# Designing a minibinder against a Deinococcaceae universal stress protein

The binder covers a largely nonpolar surface of its target, a nucleotide-binding universal stress protein of the UspA family from Deinococcaceae. A β-strand near the target's C-terminus offers backbone hydrogen bonds, and helices and loops border it on either side.

Target sequence: MFDRILVTTDGSVLGNLALPYAADLARRYDSVLTLLYVVPQPPAPMGMADGMAYAYDYAAERERLVAAGDRILEEARQLLDYPQTRVLRLEDSGLRVAQAIAAVAEREATRLVVMSTHGRTGLAHLLLGSVAEGVLHRVGVPVLLVRAPAGTLREPAPDVH

Starting minibinder, 63 residues: MSYYVYIPEDGILLLFISKESEEESLKKFKEAIKVFSDEDALKGIKRFKSEKEMKKEVKKLLK

At the start, the binder's second strand pairs with this target strand, while its first and third helices rest on the flanks. All structures and changes in binding described here come from computation, not experiment. Each candidate is built on and compared with the baseline, the best design so far. Replacements are always in the binder, and residues numbered above 63 always belong to the target.

1. P8M+K27I+K59E improves the modelled interface. Binder position 8 loses a glancing contact with target Tyr21, position 27 loosens its contact with target Met1, and position 59 has no steady partner before or after. Binder Phe36 gains Leu144, but other contacts lapse, leaving no clear explanation. This candidate becomes the baseline.

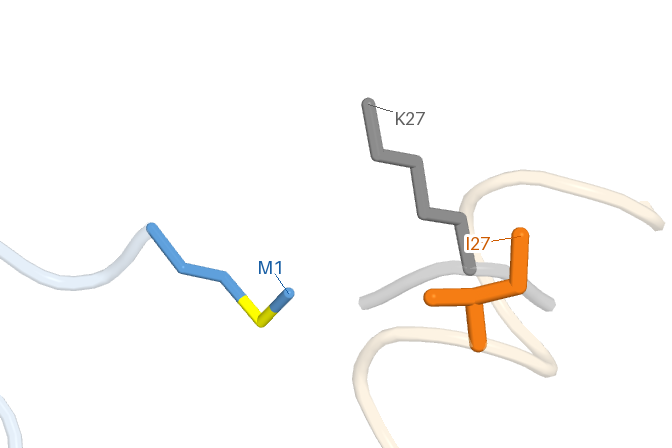
K27I beside target Met1, with the old side chain gray, the new one orange and the target's residues blue. These views use one predicted model apiece and draw its polar contacts as dashes; the text goes by what most predictions agree on, which may be fewer bonds.

2. L13D+L15E+I17T scores far below the baseline. The original strand residues form backbone hydrogen bonds with Arg147, Leu145 and Val143, and lie against Arg147, Leu127, Leu136 and Leu145. The candidate cannot be placed reliably, plausibly because charged and polar groups are costly to bury on this surface.

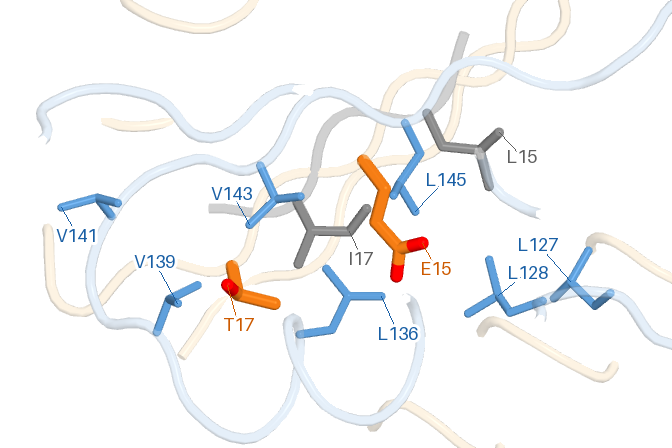
L15E and I17T near target Leu127, Leu136, Val143 and Leu145.

3. The calculation strongly disfavors G11F+L15W+K19H+K28F. In the baseline, binder Leu15 meets Leu127, binder Lys28 covers target Met1 and Phe2, and positions 11 and 19 only graze the target. The added rings may crowd the interface, but no dependable model of the complex emerges to show it.

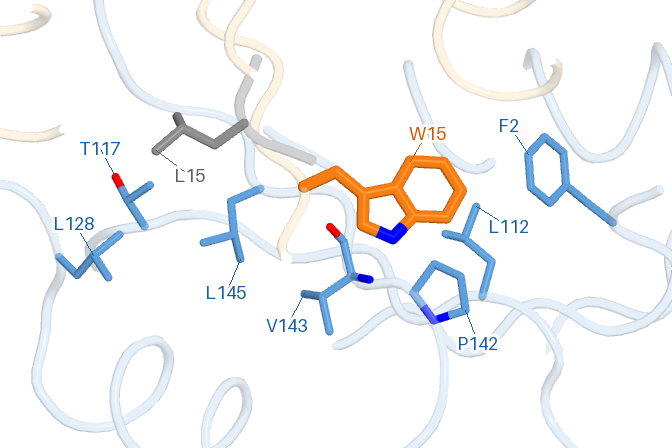
L15W laid onto the earlier design's pose, near target Thr117, Leu128 and Leu145.

4. With L13F+E20D+E51D+V58A, the modelled interface deteriorates sharply. Binder Phe13 keeps the contacts with Arg147, and Ala58 still meets Leu127. Shortening the acids, however, weakens the contact from position 20 to Pro142 and removes the hydrogen bond from position 51 to His137. Lost reach may contribute.

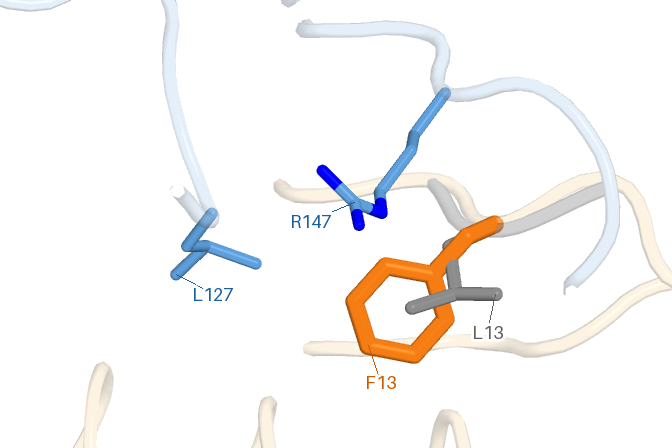
L13F beside target Leu127 and Arg147.

5. V5I+M8L+A32I+G44K scores far below the baseline. Of the binder residues replaced, only Ala32 in the first helix reaches the target, brushing its Phe2 and Leu25. The candidate has no reliable binding geometry, so contacts cannot identify the cause.

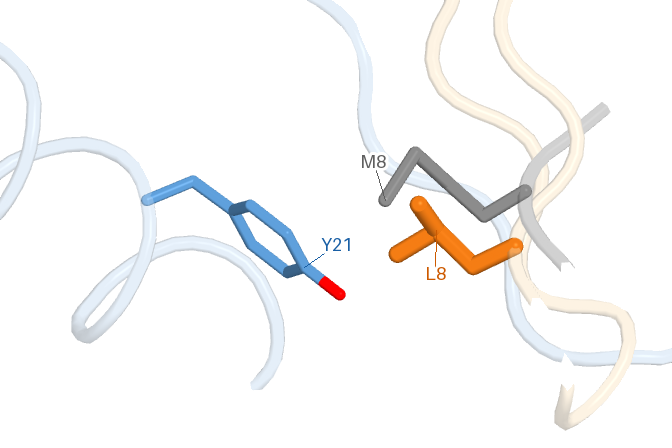
M8L near target Tyr21.

6. Y4F+I27K+A32I+V58M is favored by the calculation. Binder Ile32 settles against target Phe2, Leu25 and Leu144, apparently filling a hydrophobic space that alanine leaves open. In the third helix, Met58 keeps valine's contact with Leu127, while positions 4 and 27 have no steady partner. No replacement is isolated, though A32I, also present in candidate 5, is evidently acceptable in this company. This becomes the baseline, retaining P8M and K59E and restoring binder Lys27.

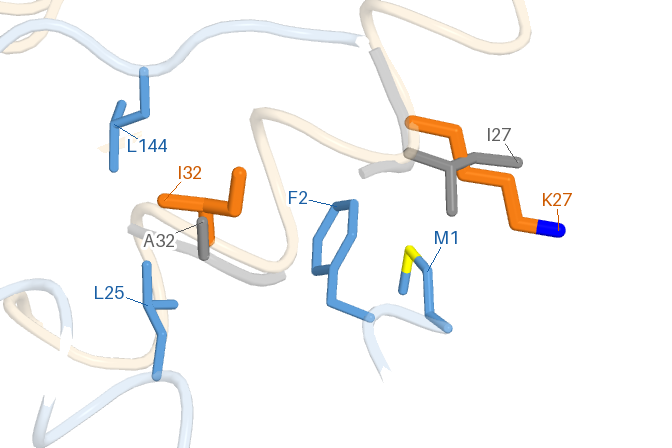
A32I and I27K with target Met1, Phe2, Leu25 and Leu144.

7. L14F+L15Y+K28W+V35K scores below the new baseline. Each aromatic residue touches more of the target than its predecessor. Binder Lys35, however, gives up valine's contacts with target Asp24 and Leu25 and puts a positive charge beside target Arg28. Repulsion may outweigh the added packing.

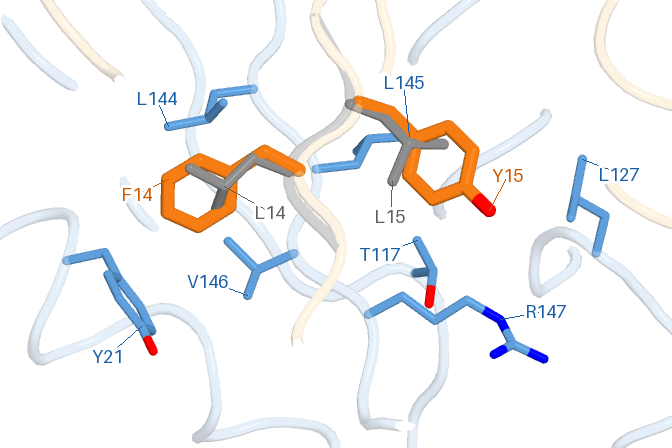
L15Y and L14F among target Tyr21, Thr117, Leu127, Leu144 and Leu145.

8. L15K+F16W+L62M is strongly disfavored. Binder Trp16 spreads beyond Pro142 to target Phe2, Leu112 and Leu144, but Met62 loses Leu127 and Arg147. Binder Lys15 hydrogen-bonds to the Leu127 backbone while bringing its charge close to Arg147, probably a poor exchange for leucine's nonpolar fit.

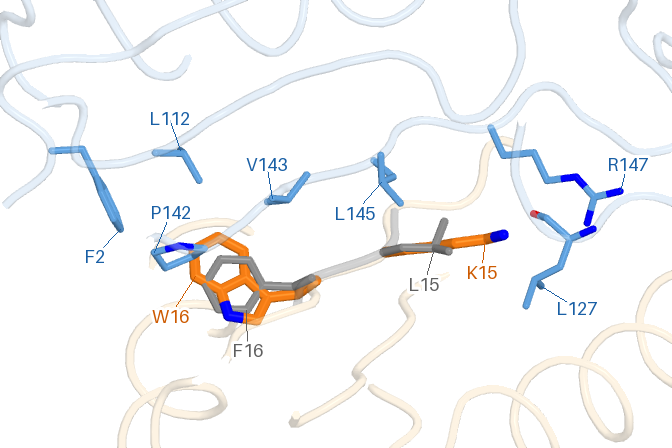
L15K and F16W with target Phe2, Leu112, Leu127, Pro142 and Arg147.

9. The modelled interface deteriorates greatly with L13W+L15D+I17A+M58F. Strand pairing survives, and the new rings keep their predecessors' partners. Binder Asp15 forms a salt bridge with Arg147 but leaves Leu127, and Ala17 no longer reaches Leu136. The charge pair seems not to repay the lost hydrophobic contact.

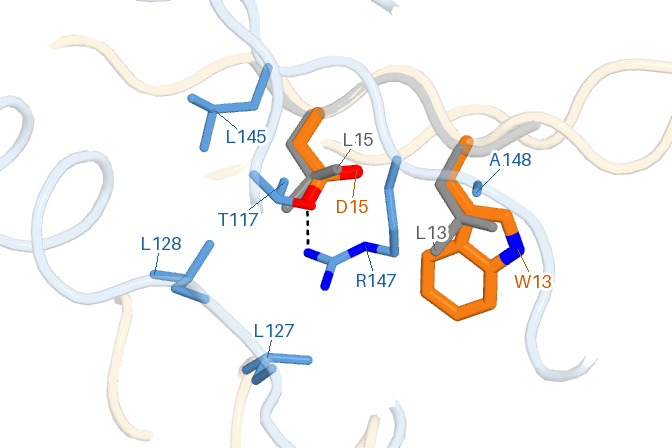
L15D and L13W near target Leu127, Leu145 and Arg147.

10. G11W+L13D+L15Y+I32Y falls far below the baseline. The binder strand slips by two residues, so that positions 11, 13 and 15 take the backbone partners of 13, 15 and 17. Binder Tyr32 trades target Leu25 and Leu144 for target Met1 and Pro142, suggesting that it is too large for the isoleucine site.

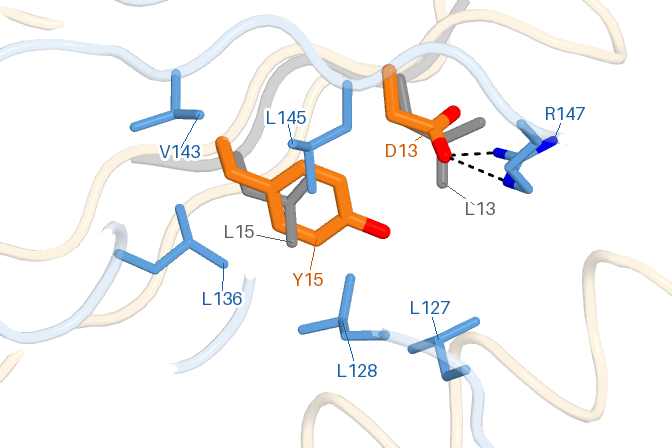
L15Y and L13D near target Leu136, Val143, Leu145 and Arg147, with the old binder laid onto the new pose.

11. F4Y+I32A+I45L+E59K is heavily disfavored by the calculation. Binder Ala32 keeps target Phe2 but loses target Leu25 and Leu144. Binder Lys59 loses glutamate's contact with Leu126 and its hydrogen bond to the Leu127 backbone. Positions 4 and 45 have no steady target contact, so the reversions at 32 and 59 are the likelier causes.

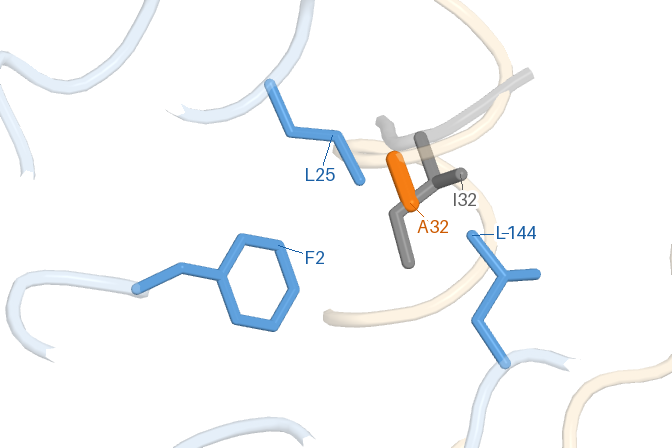
I32A beside target Phe2, Leu25 and Leu144.

12. L14Y+L15W+F16M+K55R scores far below the baseline. Binder Tyr14 adds Leu144, Trp15 adds Leu128, Met16 stays on Pro142, and Arg55 preserves the salt bridge with Glu133. Elsewhere, contacts with target Leu17, His137 and Leu127 are lost, so the bulkier strand may displace its neighbors.

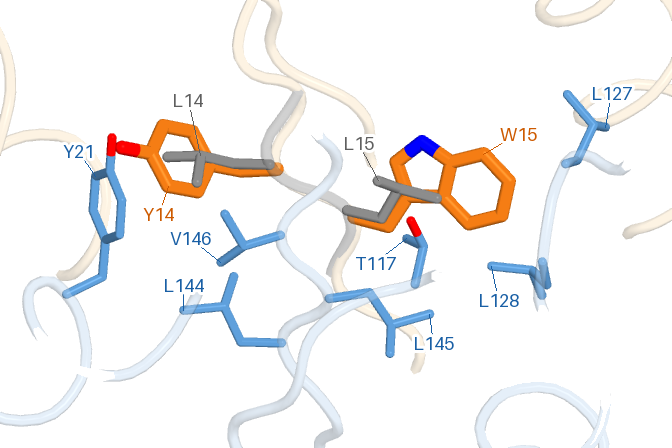
L15W and L14Y among target Tyr21, Leu127, Leu128, Leu144 and Leu145.

13. With I17M+S18V+E51R+E59F, the modelled interface deteriorates severely. Both strand positions keep their partners. Binder Arg51 turns a like-charge approach to Glu133 into a salt bridge, but Lys55 loses its own bridge to that residue. Binder Phe59 gains His125 yet forfeits the hydrogen bond to Leu127. These exchanges may cost more than they return.

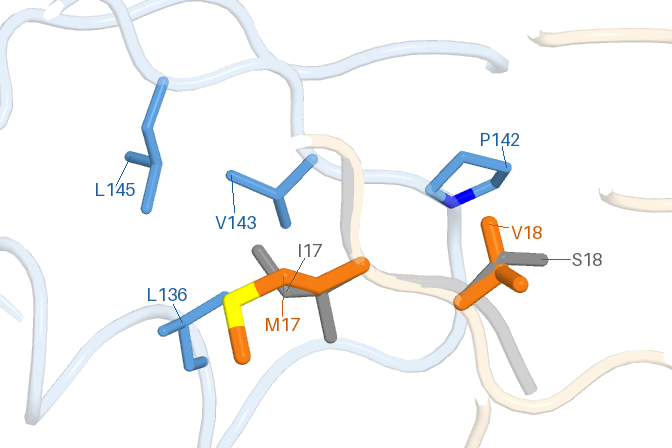
I17M and S18V with target Leu136, Pro142, Val143 and Leu145.

14. The calculation strongly disfavors L13F+L15T+S18R+K55V. Binder positions 13 and 18 hold their contacts. The smaller, polar Thr15 of the binder keeps its backbone bond but no longer rests against Leu127 or Leu145, and its Val55 cannot form the Glu133 salt bridge. Either loss could matter.

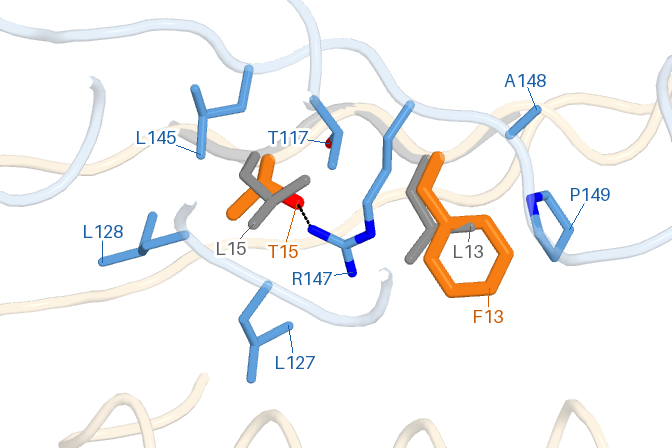
L15T and L13F near target Leu127, Leu145 and Arg147.

15. M1Y+L13R+E51N scores far below the baseline. Binder Tyr1 gains a hydrogen bond to the Leu136 backbone, and Arg13 stays paired with Arg147. Binder Asn51 loses His137, however, and the Lys55 salt bridge disappears, suggesting a less secure seat for the third helix.

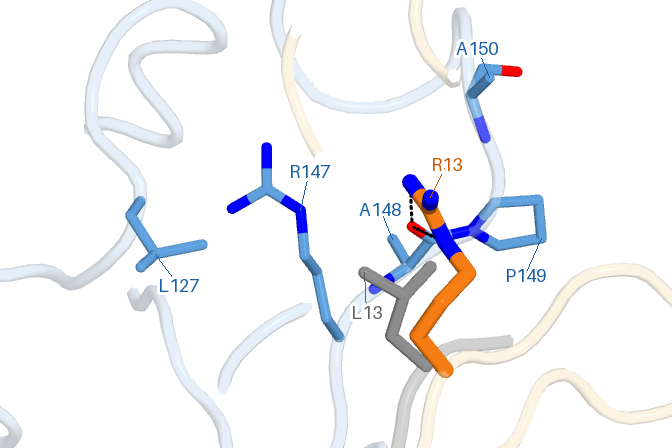
L13R beside target Leu127, Arg147 and Pro149.

16. The modelled interface deteriorates with L13V+I32L+M54Y+E59K. Binder Leu32 keeps isoleucine's partners, but Val13 retains only its backbone bond to Arg147. Binder Tyr54 moves from Leu127 to Leu128, and Lys59 again lacks the hydrogen bond to Leu127. Thinner coverage of this target loop is a plausible cause.

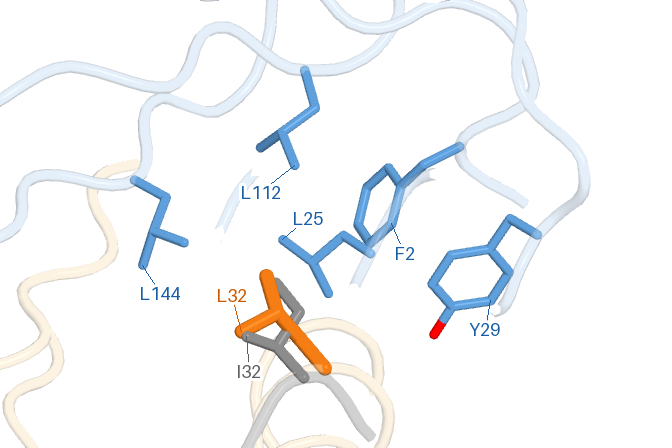
I32L among target Phe2, Leu25, Tyr29, Leu112 and Leu144.

17. L15I+K28F+I32L+F36M is strongly disfavored. Binder Ile15 loses side-chain contact with Leu127 and Leu145, which suggests that shape matters here as well as hydrophobicity. In the binder's first helix, Phe28 keeps lysine's partners, Leu32 loses Leu144, and Met36 exchanges target Asp24 for Leu144.

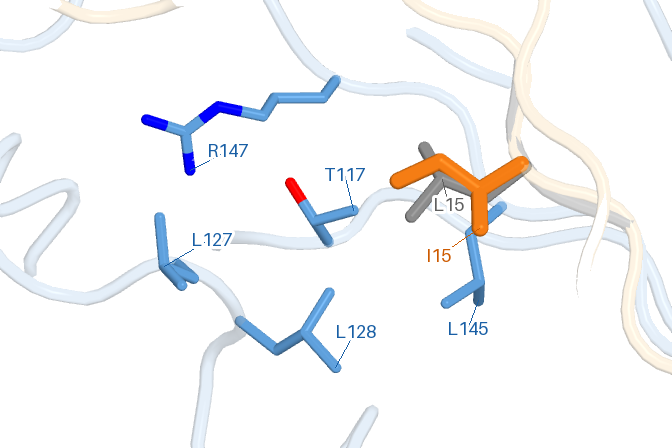
L15I near target Thr117, Leu127, Leu145 and Arg147.

18. I17W+I32Y+V35F+F36M scores far below the baseline. The binder shifts, carrying positions 32 and 35 off target Leu25 and toward the target's N-terminus. Binder Trp17 loses the backbone bond to Val143, and Leu13 the bond to Arg147. The added bulk appears to pry the paired strands apart.

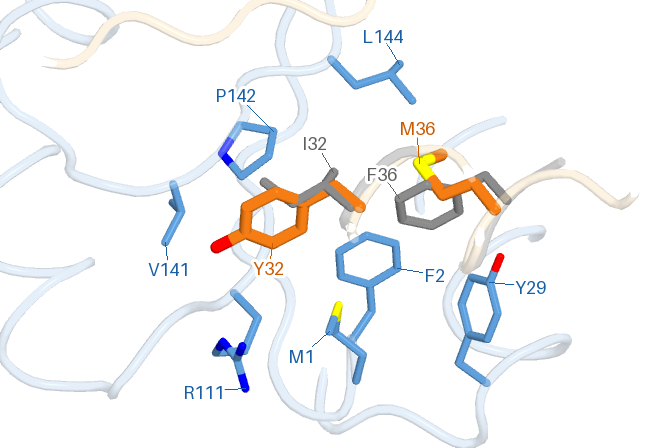
I32Y and F36M near target Met1, Phe2, Tyr29 and Pro142, with the old binder laid onto the new pose.

19. With L14Y+F16H+K28E+L62P, the modelled interface deteriorates sharply. Binder Tyr14 gains a hydrogen bond to target Tyr21, and binder His16 stays on Pro142. Position 28 loses target Phe2, however, and binder Pro62 gives up leucine's packing against Leu127, Arg147 and Ala150. The binder also moves and loses its backbone bond to Val143, probably outweighing the gains.

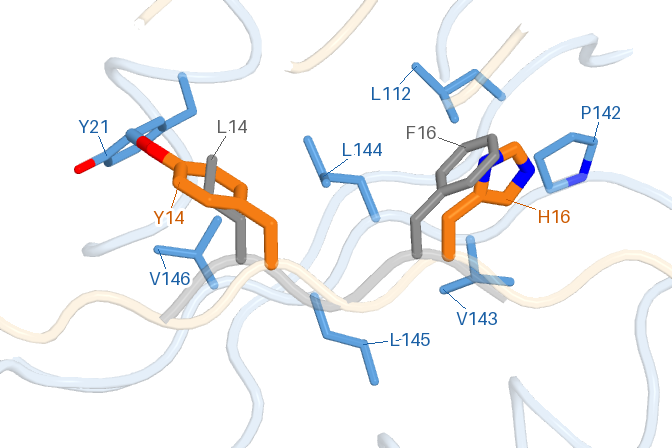
L14Y and F16H with target Tyr21, Pro142, Leu144 and Val146.

The best design is candidate 6, which differs from the start by Y4F+P8M+A32I+V58M+K59E. It scores far above the starting design, and its interface is predicted with confidence.

Final sequence: MSYFVYIMEDGILLLFISKESEEESLKKFKEIIKVFSDEDALKGIKRFKSEKEMKKEMEKLLK

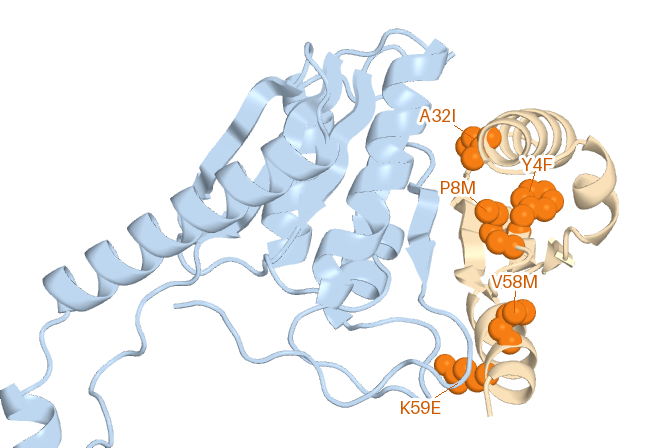
The final complex, with the target pale blue, the binder pale orange and the side chains that differ from the start as orange spheres.

The predictions favor a binder strand whose positions 13, 15 and 17 pair with the backbone of Arg147, Leu145 and Val143 and carry medium-sized aliphatic side chains. Leucine at 15 stands out, since every candidate replacing it scores lower, although the replacements always come in groups and each preference is an inference.

On one flank, the predictions favor nonpolar helix residues around target Leu25: isoleucine at 32, valine at 35 and phenylalanine at 36. On the other, they favor binder Met54, Met58 and Leu62 around Leu127, supported by Glu51 at His137, Lys55 at Glu133 and Glu59 at the loop backbone. They disfavor combinations that put charges in the strand's nonpolar contacts, lysine beside target arginines, or large rings at 15, 17 or 32, even when these add contacts.